The antibody Fv covered one face of a bacterial reverse transcriptase-like protein: a helix and the loop that follows it. Hydrophobic side chains lay along the helix, with charged and polar groups toward its end and in the loop.

Target: MPRNFLLYADGGSRGNPGEAAFGAVISESGKLVAELSERIGVATNNVAEYSGLIAGLRAIHQLDPEAQVLARMDSKLIVEQMSGNWKIKNHMQIP

Starting Fv: VH: EVKLEESGGGLVQPGGSMKLSCAASGFTFNSIFMDWVRQSPEKGLEWVAEIIKIDDFGAIHYAESVKGRFTVSRDDSKSSVYLQMNSLRAEDTGIYYCSGPGFKYWGQGTLVTVSA VL: QVVLTQSPGIMSASPGEKVTITCSASSSVNYMYWFQQKPGTSPKLWIYSTSTLASGVPARFRGSGSGTSYSLTISRMEAEDAATYYCQQYNKNLYTFGGGTKLEIK

This is the structural model for those sequences.
Amino acid sequence: MPRNFLLYADGGSRGNPGEAAFGAVISESGKLVAELSERIGVATNNVAEYSGLIAGLRAIHQLDPEAQVLARMDSKLIVEQMSGNWKIKNHMQIP
Amino acid sequence: EVKLEESGGGLVQPGGSMKLSCAASGFTFNSIFMDWVRQSPEKGLEWVAEIIKIDDFGAIHYAESVKGRFTVSRDDSKSSVYLQMNSLRAEDTGIYYCSGPGFKYWGQGTLVTVSA
Amino acid sequence: QVVLTQSPGIMSASPGEKVTITCSASSSVNYMYWFQQKPGTSPKLWIYSTSTLASGVPARFRGSGSGTSYSLTISRMEAEDAATYYCQQYNKNLYTFGGGTKLEIK
């Protein structure tokens, strides 16, 4: 039975583009599993946020390659591009 | 069931070019992470490259040994990943596999021989 | 990049014998992955997240370790376990594999 993770990812830059970093928080059944953060050099807000999402998904893959993930990102840029609350659901093991 | 099939390998001279393909069959391909891994008797398994795509966002990473010479790409509408190999060297000889997320899915590999 | 050194490179074991294969990392890593490969076939994910057996892997296999020192252990060797085993890690957008350990049945 696949494990289920909740991933919150965020990122930003100074100046867009500018010095950028991301953060990600991973939980399972309401318990914290991991927190990630990393500077990524000069980038846009969008690049920083997706880098956080990718880092989180990879970390979950390392814990369980069959995991199901509900991912959330909050970003003004992403909200304006996507028209609404941003929600990502991805299963890395496609049947 | 999901199957991965590599193709495009063969014999090539040093300095030459070759393009490999990896096709998913029997199921819709929507994996975020896809990787190329090669294998030779001298070095065993060696990771080559990873291509990542979520929505319109993408990222690509290469092993140092192939950076600048190899280019990975993907076409999700064709359920395919590609590896363009340029400036080939003898040490690039090996079986090339594509692999799915978490390295759980592997193709059967395609042989690349770089020899004068 | 993180270099993984497997030991031994080749070994033989009799049925029922305990087998230990080691994987040493040049710097600390969070997790180790193990793959089994038999001649003429593709590698198979065998152990992930250091100690979790992939689906279908016999319970006689065990993964352990932390930091720079990791191992794969078979409590009692069986003929079907003869294969080459590779360790793998991920760090900073790069994967690396160990050189492999060829395990033969006596």

HC and LC denote the antibody's heavy and light chains, and numbering runs sequentially along each chain. All structures and binding outcomes were predicted, with no affinity measurements behind them.

At the outset, HC CDR-H1 and CDR-H2 lay along target V47 to H61, both chains met target R58, and the LC covered target Q62 to P65. Each variant was compared with the baseline, the best design up to that point.

## Variant 1

HC N30S/G102R with LC Y90K ranked far worse. The HC G102 backbone had hydrogen-bonded to target H61, and LC Y90 to target R58; HC N30 had no steady partner. Lysine beside R58 may have caused repulsion, but no reliable pose emerged to confirm it.

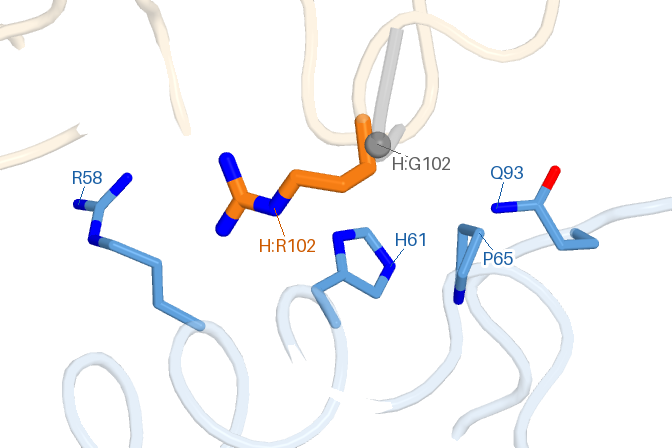
HC G102R is overlaid on the earlier pose near target R58, H61 and P65, with the old side chain gray, the new one orange and target residues blue. These views use one predicted model apiece and draw its polar contacts as dashes; the text follows the consensus of the predictions, so the two can differ.

## Variant 2

Predicted affinity fell sharply with HC K104D and LC Y48H. HC K104 had formed a salt bridge with target E66, which aspartate would tend to repel. Histidine offered less surface than LC Y48, a framework residue lying against target L63, D64 and P65. The new contacts could not be established.

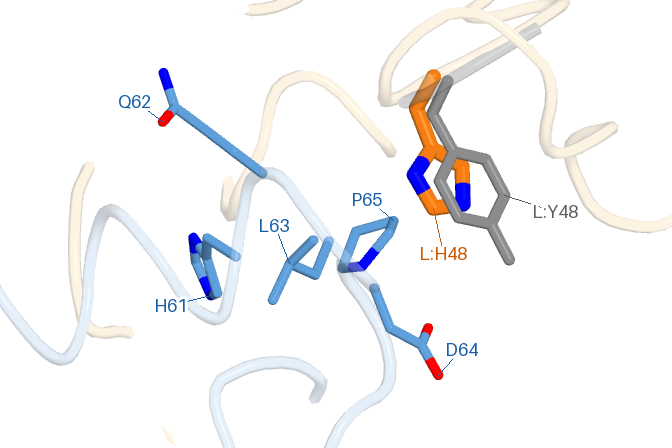
LC Y48H is overlaid on the earlier pose beside target L63, D64 and P65.

## Variant 3

HC F33Y/P101N plus LC Y90D was predicted to diminish binding greatly. HC F33 had nestled among target I54, L57, R58 and H61, where an added hydroxyl might be costly to bury. HC P101 had only grazed target H61. LC aspartate could complement target R58 but lacked tyrosine's ring. The pose was uncertain.

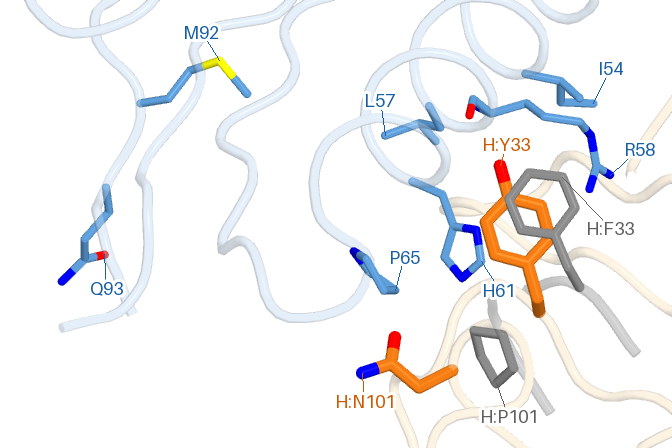
HC F33Y/P101N is shown with target I54, L57, R58 and H61.

## Variant 4

For HC I54F/D55M with LC Y90D, predicted affinity decreased steeply. HC I54 had fitted against target Y50, L53 and I54, while HC D55 hydrogen-bonded to that same tyrosine. Crowding, a lost hydrogen bond or the missing LC ring could each have contributed, though the model found no dependable arrangement.

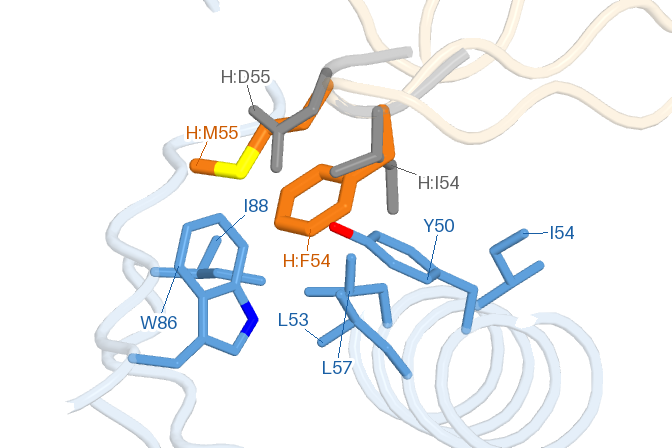
HC I54F/D55M is laid onto the earlier pose near target Y50, L53 and I54.

## Variant 5

HC I32R/F33Y/E50S/D55N ranked well below the baseline, with no trustworthy pose. Serine could not reproduce the salt bridge from HC E50 to target R58. Arginine also brought charge where HC I32 had brushed target L57, and the HC F33 and D55 contacts were altered too, so no single cause stood out.

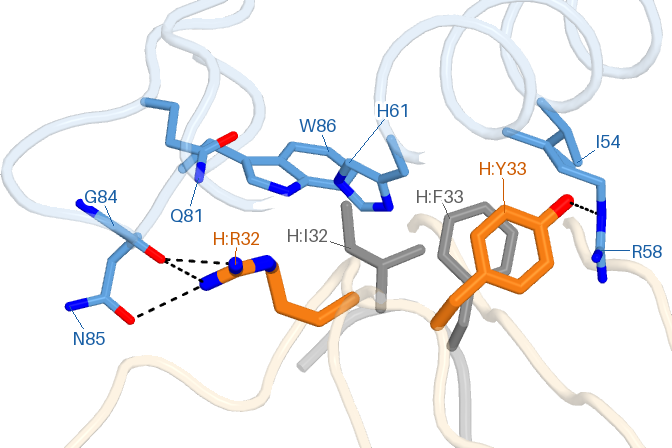
HC I32R/F33Y appears with target I54, R58, H61 and W86.

## Variant 6

A large drop in predicted affinity followed HC E50L/D55N with LC Y90L. Two polar partners of target R58 became leucines, plausibly leaving its charge poorly compensated. Asparagine could in principle still hydrogen-bond to target Y50, but the placement was too uncertain to tell.

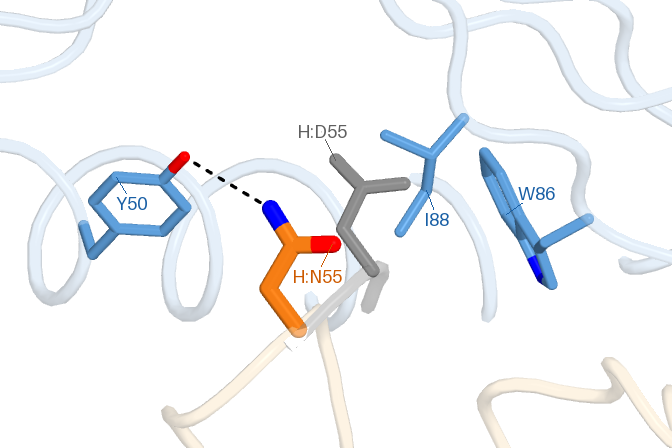
HC D55N is shown near target Y50, W86 and I88.

## Variant 7

HC F33W/K104Y ranked much worse. Tryptophan may have been too bulky for the HC F33 site around target L57, and tyrosine gave up the charge pairing with target E66. Neither explanation could be checked against a settled pose.

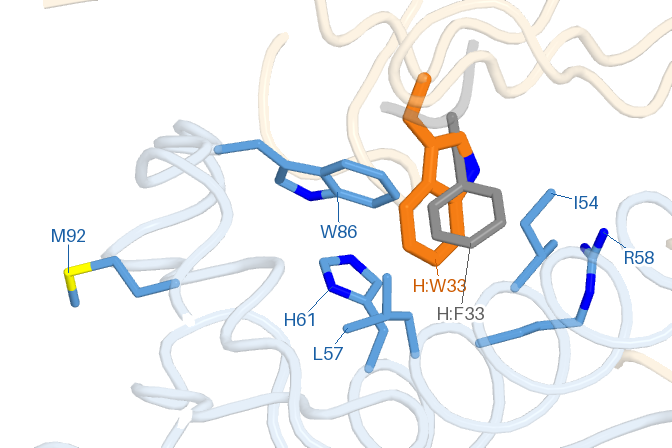
HC F33W is shown among target I54, L57, R58 and H61.

## Variant 8

With HC I52L/I54F and LC Y48I, predicted affinity fell substantially. Both HC isoleucines had touched target I54, and LC Y48 had covered the target loop. The replacements were all hydrophobic, suggesting that shape mattered as well, although their contacts remained unresolved.

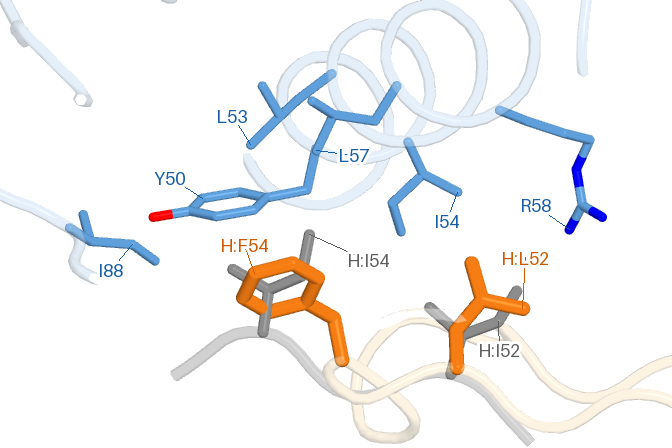
HC I52L/I54F appears beside target Y50, L53 and I54.

## Variant 9

HC F33V/P101Q was predicted to diminish binding markedly, and the Fv had no clear placement. Valine probably could not span target I54 to H61 as phenylalanine had. Replacing proline, itself only a marginal contact, may also have loosened CDR-H3.

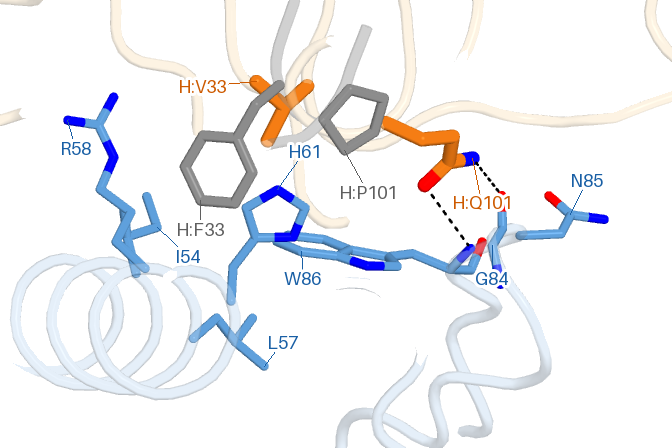
HC F33V/P101Q is drawn with target I54, L57, R58 and H61.

## Variant 10

Predicted affinity decreased greatly for LC Y31V/Y33R. LC Y31 had rested on target L63, while LC Y33 lay against target Q62 and hydrogen-bonded to its backbone. Losing both rings likely weakened the cover over the helix end, but no credible new pose was obtained.

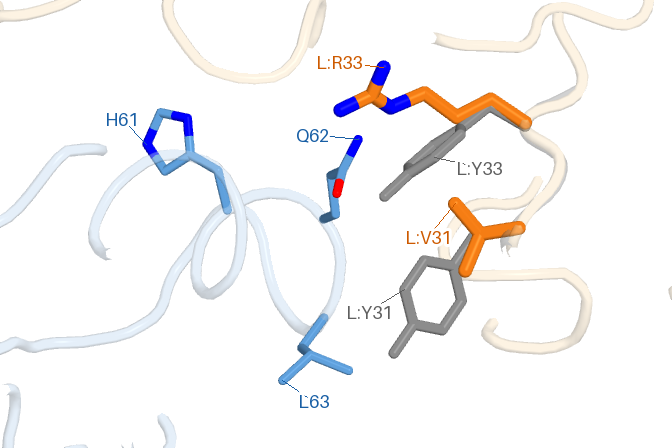
LC Y31V/Y33R is superimposed on the earlier pose by target H61, Q62 and L63.

## Variant 11

HC F33W/D55Q ranked far behind the baseline. It enlarged the ring facing target L57 and lengthened and neutralized the partner of target Y50, leaving the pose in doubt. Tyrosine, valine and tryptophan at HC 33 had all accompanied losses, hinting at a preference for phenylalanine, though none was tested alone.

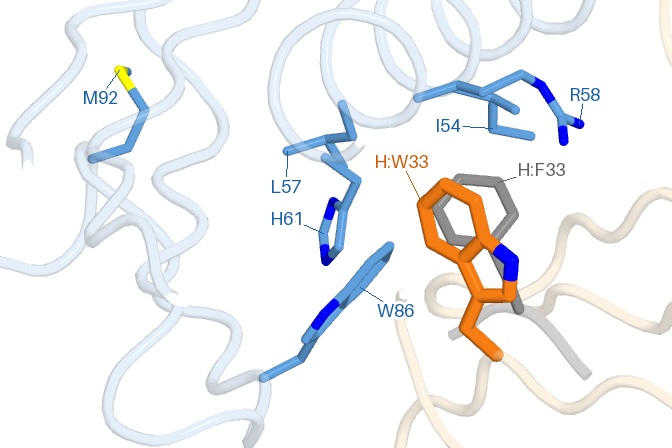
HC F33W is drawn near target I54, L57, R58 and H61.

## Variant 12

HC D55W/P101A with LC Y90R brought a steep fall in predicted affinity. Tryptophan replaced the small hydrogen-bond acceptor facing target Y50, alanine removed a CDR-H3 proline, and arginine put like charge near target R58. Crowding or repulsion was plausible, but the modelled complex was unreliable.

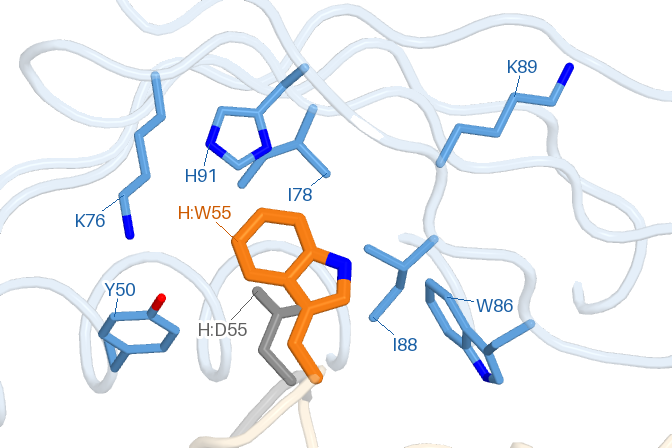
HC D55W is shown with target Y50, K76, W86 and I88.

## Variant 13

HC F57L/P101L with LC Y31I/Y48I ranked considerably worse and gave no convincing pose. HC F57 had covered target V47, Y50 and I54, and both LC tyrosines had met target L63. The aliphatic replacements may have lacked the breadth of those rings.

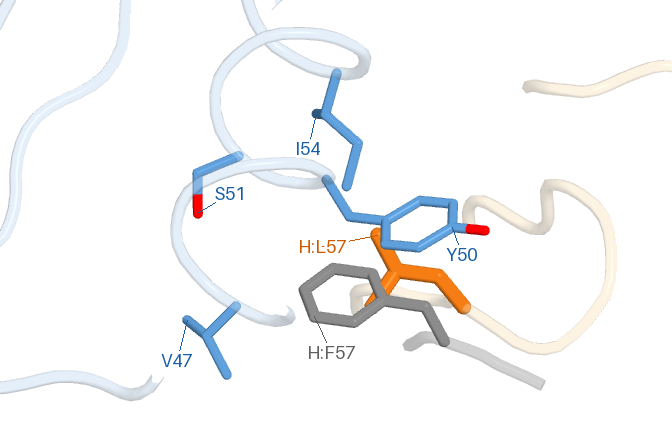
HC F57L appears against target V47, Y50, S51 and I54.

## Variant 14

Predicted affinity decreased with HC E50Y and LC S49N. Tyrosine removed the salt bridge to target R58, and asparagine added bulk where LC S49 had touched target L63. The new geometry was uncertain, although the decline was milder than in the preceding variants.

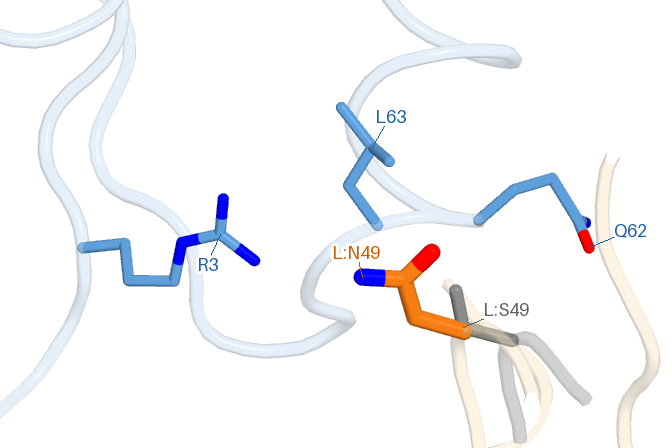
LC S49N is shown near target R3, Q62 and L63.

## Variant 15

HC P101R/G102S with LC A54K/Y95W was predicted to boost binding and became the baseline. Where proline had grazed target H61, HC R101 hydrogen-bonded to the backbone of target P65, A67 and Q81, formed a salt bridge with target E80 and contacted target M82. Arginine's reach and multiple donors plausibly suited these acceptors better than the asparagine, glutamine, alanine or leucine tried earlier.

HC S102 kept a hydrogen bond to target H61. LC W95 lay against target R58 instead of hydrogen-bonding to it, and LC K54 came into slight contact with target E66. The pose also shifted: HC N30 bonded to the backbone of target W86, and HC D55 paired with target K76 and touched target I88. No mutation could be credited alone.

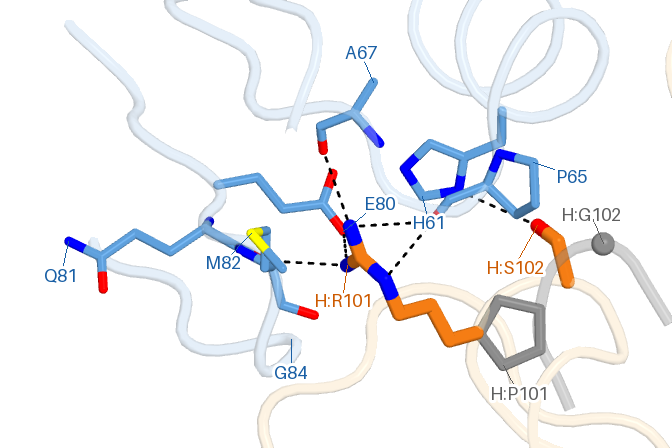
HC P101R/G102S is shown with target H61, P65, A67, E80, Q81 and M82.

## Variant 16

Predicted affinity rose with HC T28S/S31G, which was carried forward. HC 28 lost a faint contact with target N85, and HC 31 exchanged a light touch on target G84 for one on target L57. HC I32, F33 and D55 also lost packing against target W86, H61 and I88, respectively. These contacts did not explain the gain.

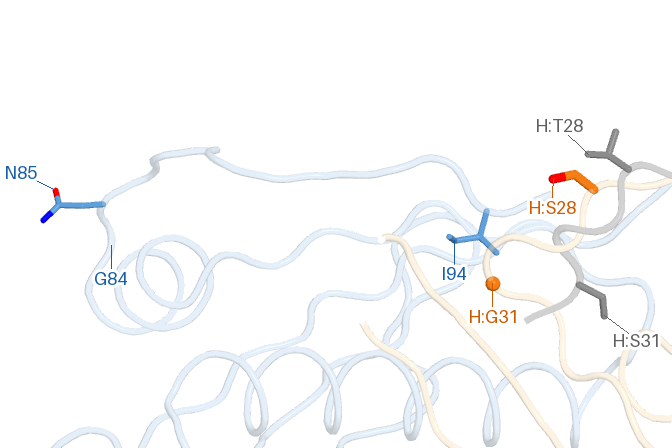
HC T28S/S31G appears near target G84, N85 and I94.

## Variant 17

HC S102G with LC T52N ranked worse, so the baseline stayed. Glycine still hydrogen-bonded to target H61 through its backbone, LC N52 just reached target L63, and HC I32 regained target W86. Serine may have steadied the H61 contact better, but the LC mutation could equally have been responsible.

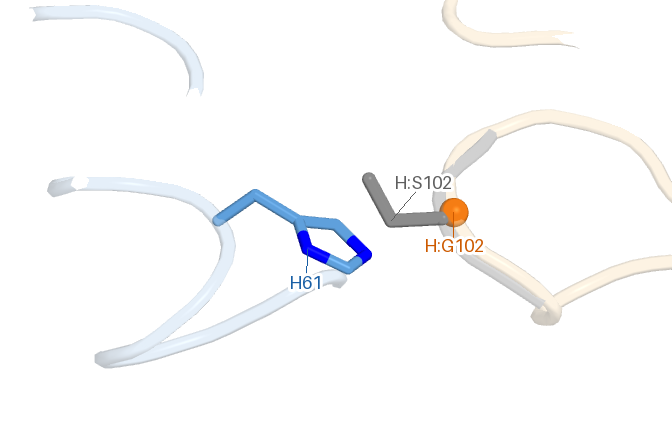
HC S102G is shown at target H61, with the old binder laid onto the new pose.

## Variant 18

With HC I32V/G58P/K104L, predicted affinity increased, and all three mutations were kept. HC L104 still lay against target E66 without the salt bridge, suggesting that the charge pair was dispensable here. HC 32 and 58 made no steady contact before or after. New packing appeared between HC D55 and target Y50, HC A59 and target I54, and HC S102 and target H61, perhaps because proline reshaped or stiffened CDR-H2.

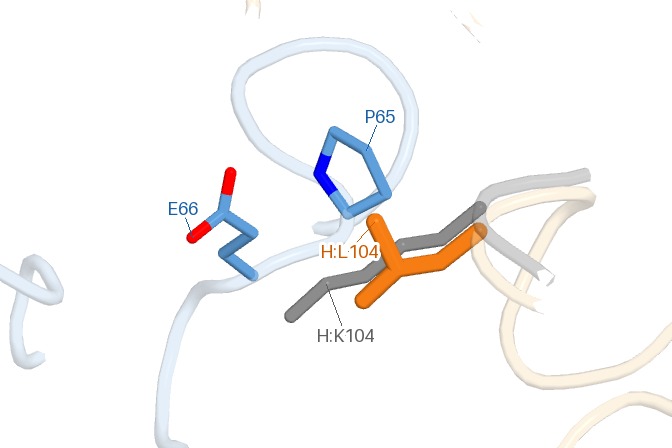
HC K104L is shown beside target P65 and E66.

## The resulting design

Variant 18 was the best overall, ranking far better than the start, with a confidently predicted interface. It carried HC T28S/S31G/I32V/G58P/P101R/G102S/K104L and LC A54K/Y95W.

Final Fv: VH: EVKLEESGGGLVQPGGSMKLSCAASGFSFNGVFMDWVRQSPEKGLEWVAEIIKIDDFPAIHYAESVKGRFTVSRDDSKSSVYLQMNSLRAEDTGIYYCSGRSFLYWGQGTLVTVSA VL: QVVLTQSPGIMSASPGEKVTITCSASSSVNYMYWFQQKPGTSPKLWIYSTSTLKSGVPARFRGSGSGTSYSLTISRMEAEDAATYYCQQYNKNLWTFGGGTKLEIK

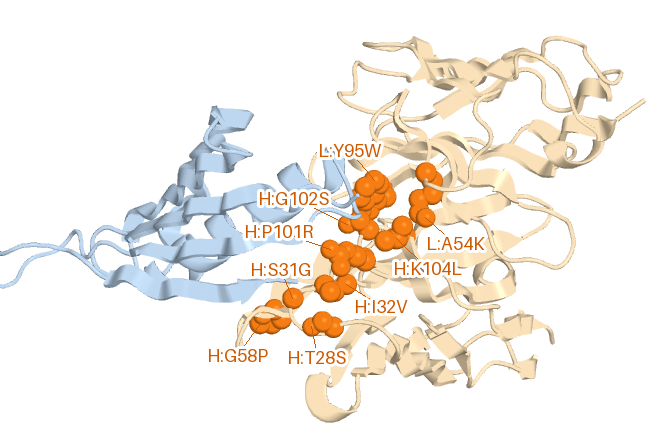
The whole final complex is shown with the target pale blue, the binder pale orange and side chains that differ from the start as orange spheres.

## What the target asked of a binder

The predictions favored closely fitted hydrophobic side chains along target V47, Y50, L53, I54 and L57, supplied by HC F33, I52, I54 and F57, with HC D55 hydrogen-bonding to target Y50. At target R58, they favored an acid, HC E50, accompanied by the rings of LC Y90 and W95.

Across target Q62 to P65, the preferred cover was LC Y31, Y33 and Y48, providing broad surfaces and hydrogen bonds. The best design also placed a small polar residue, HC S102, at target H61 and a long donor, HC R101, at the backbone of target P65 and A67. Target E66 accepted packing from HC L104 and LC K54.

The predictions disfavored variants that resized HC F33, replaced the contacting aromatics of CDR-H2 or LC Y31, Y33, Y48 and Y90, removed the acids at HC 50 or 55, or put like charges beside target R58 or E66. Because every variant combined mutations, these preferences remained inferences about individual positions.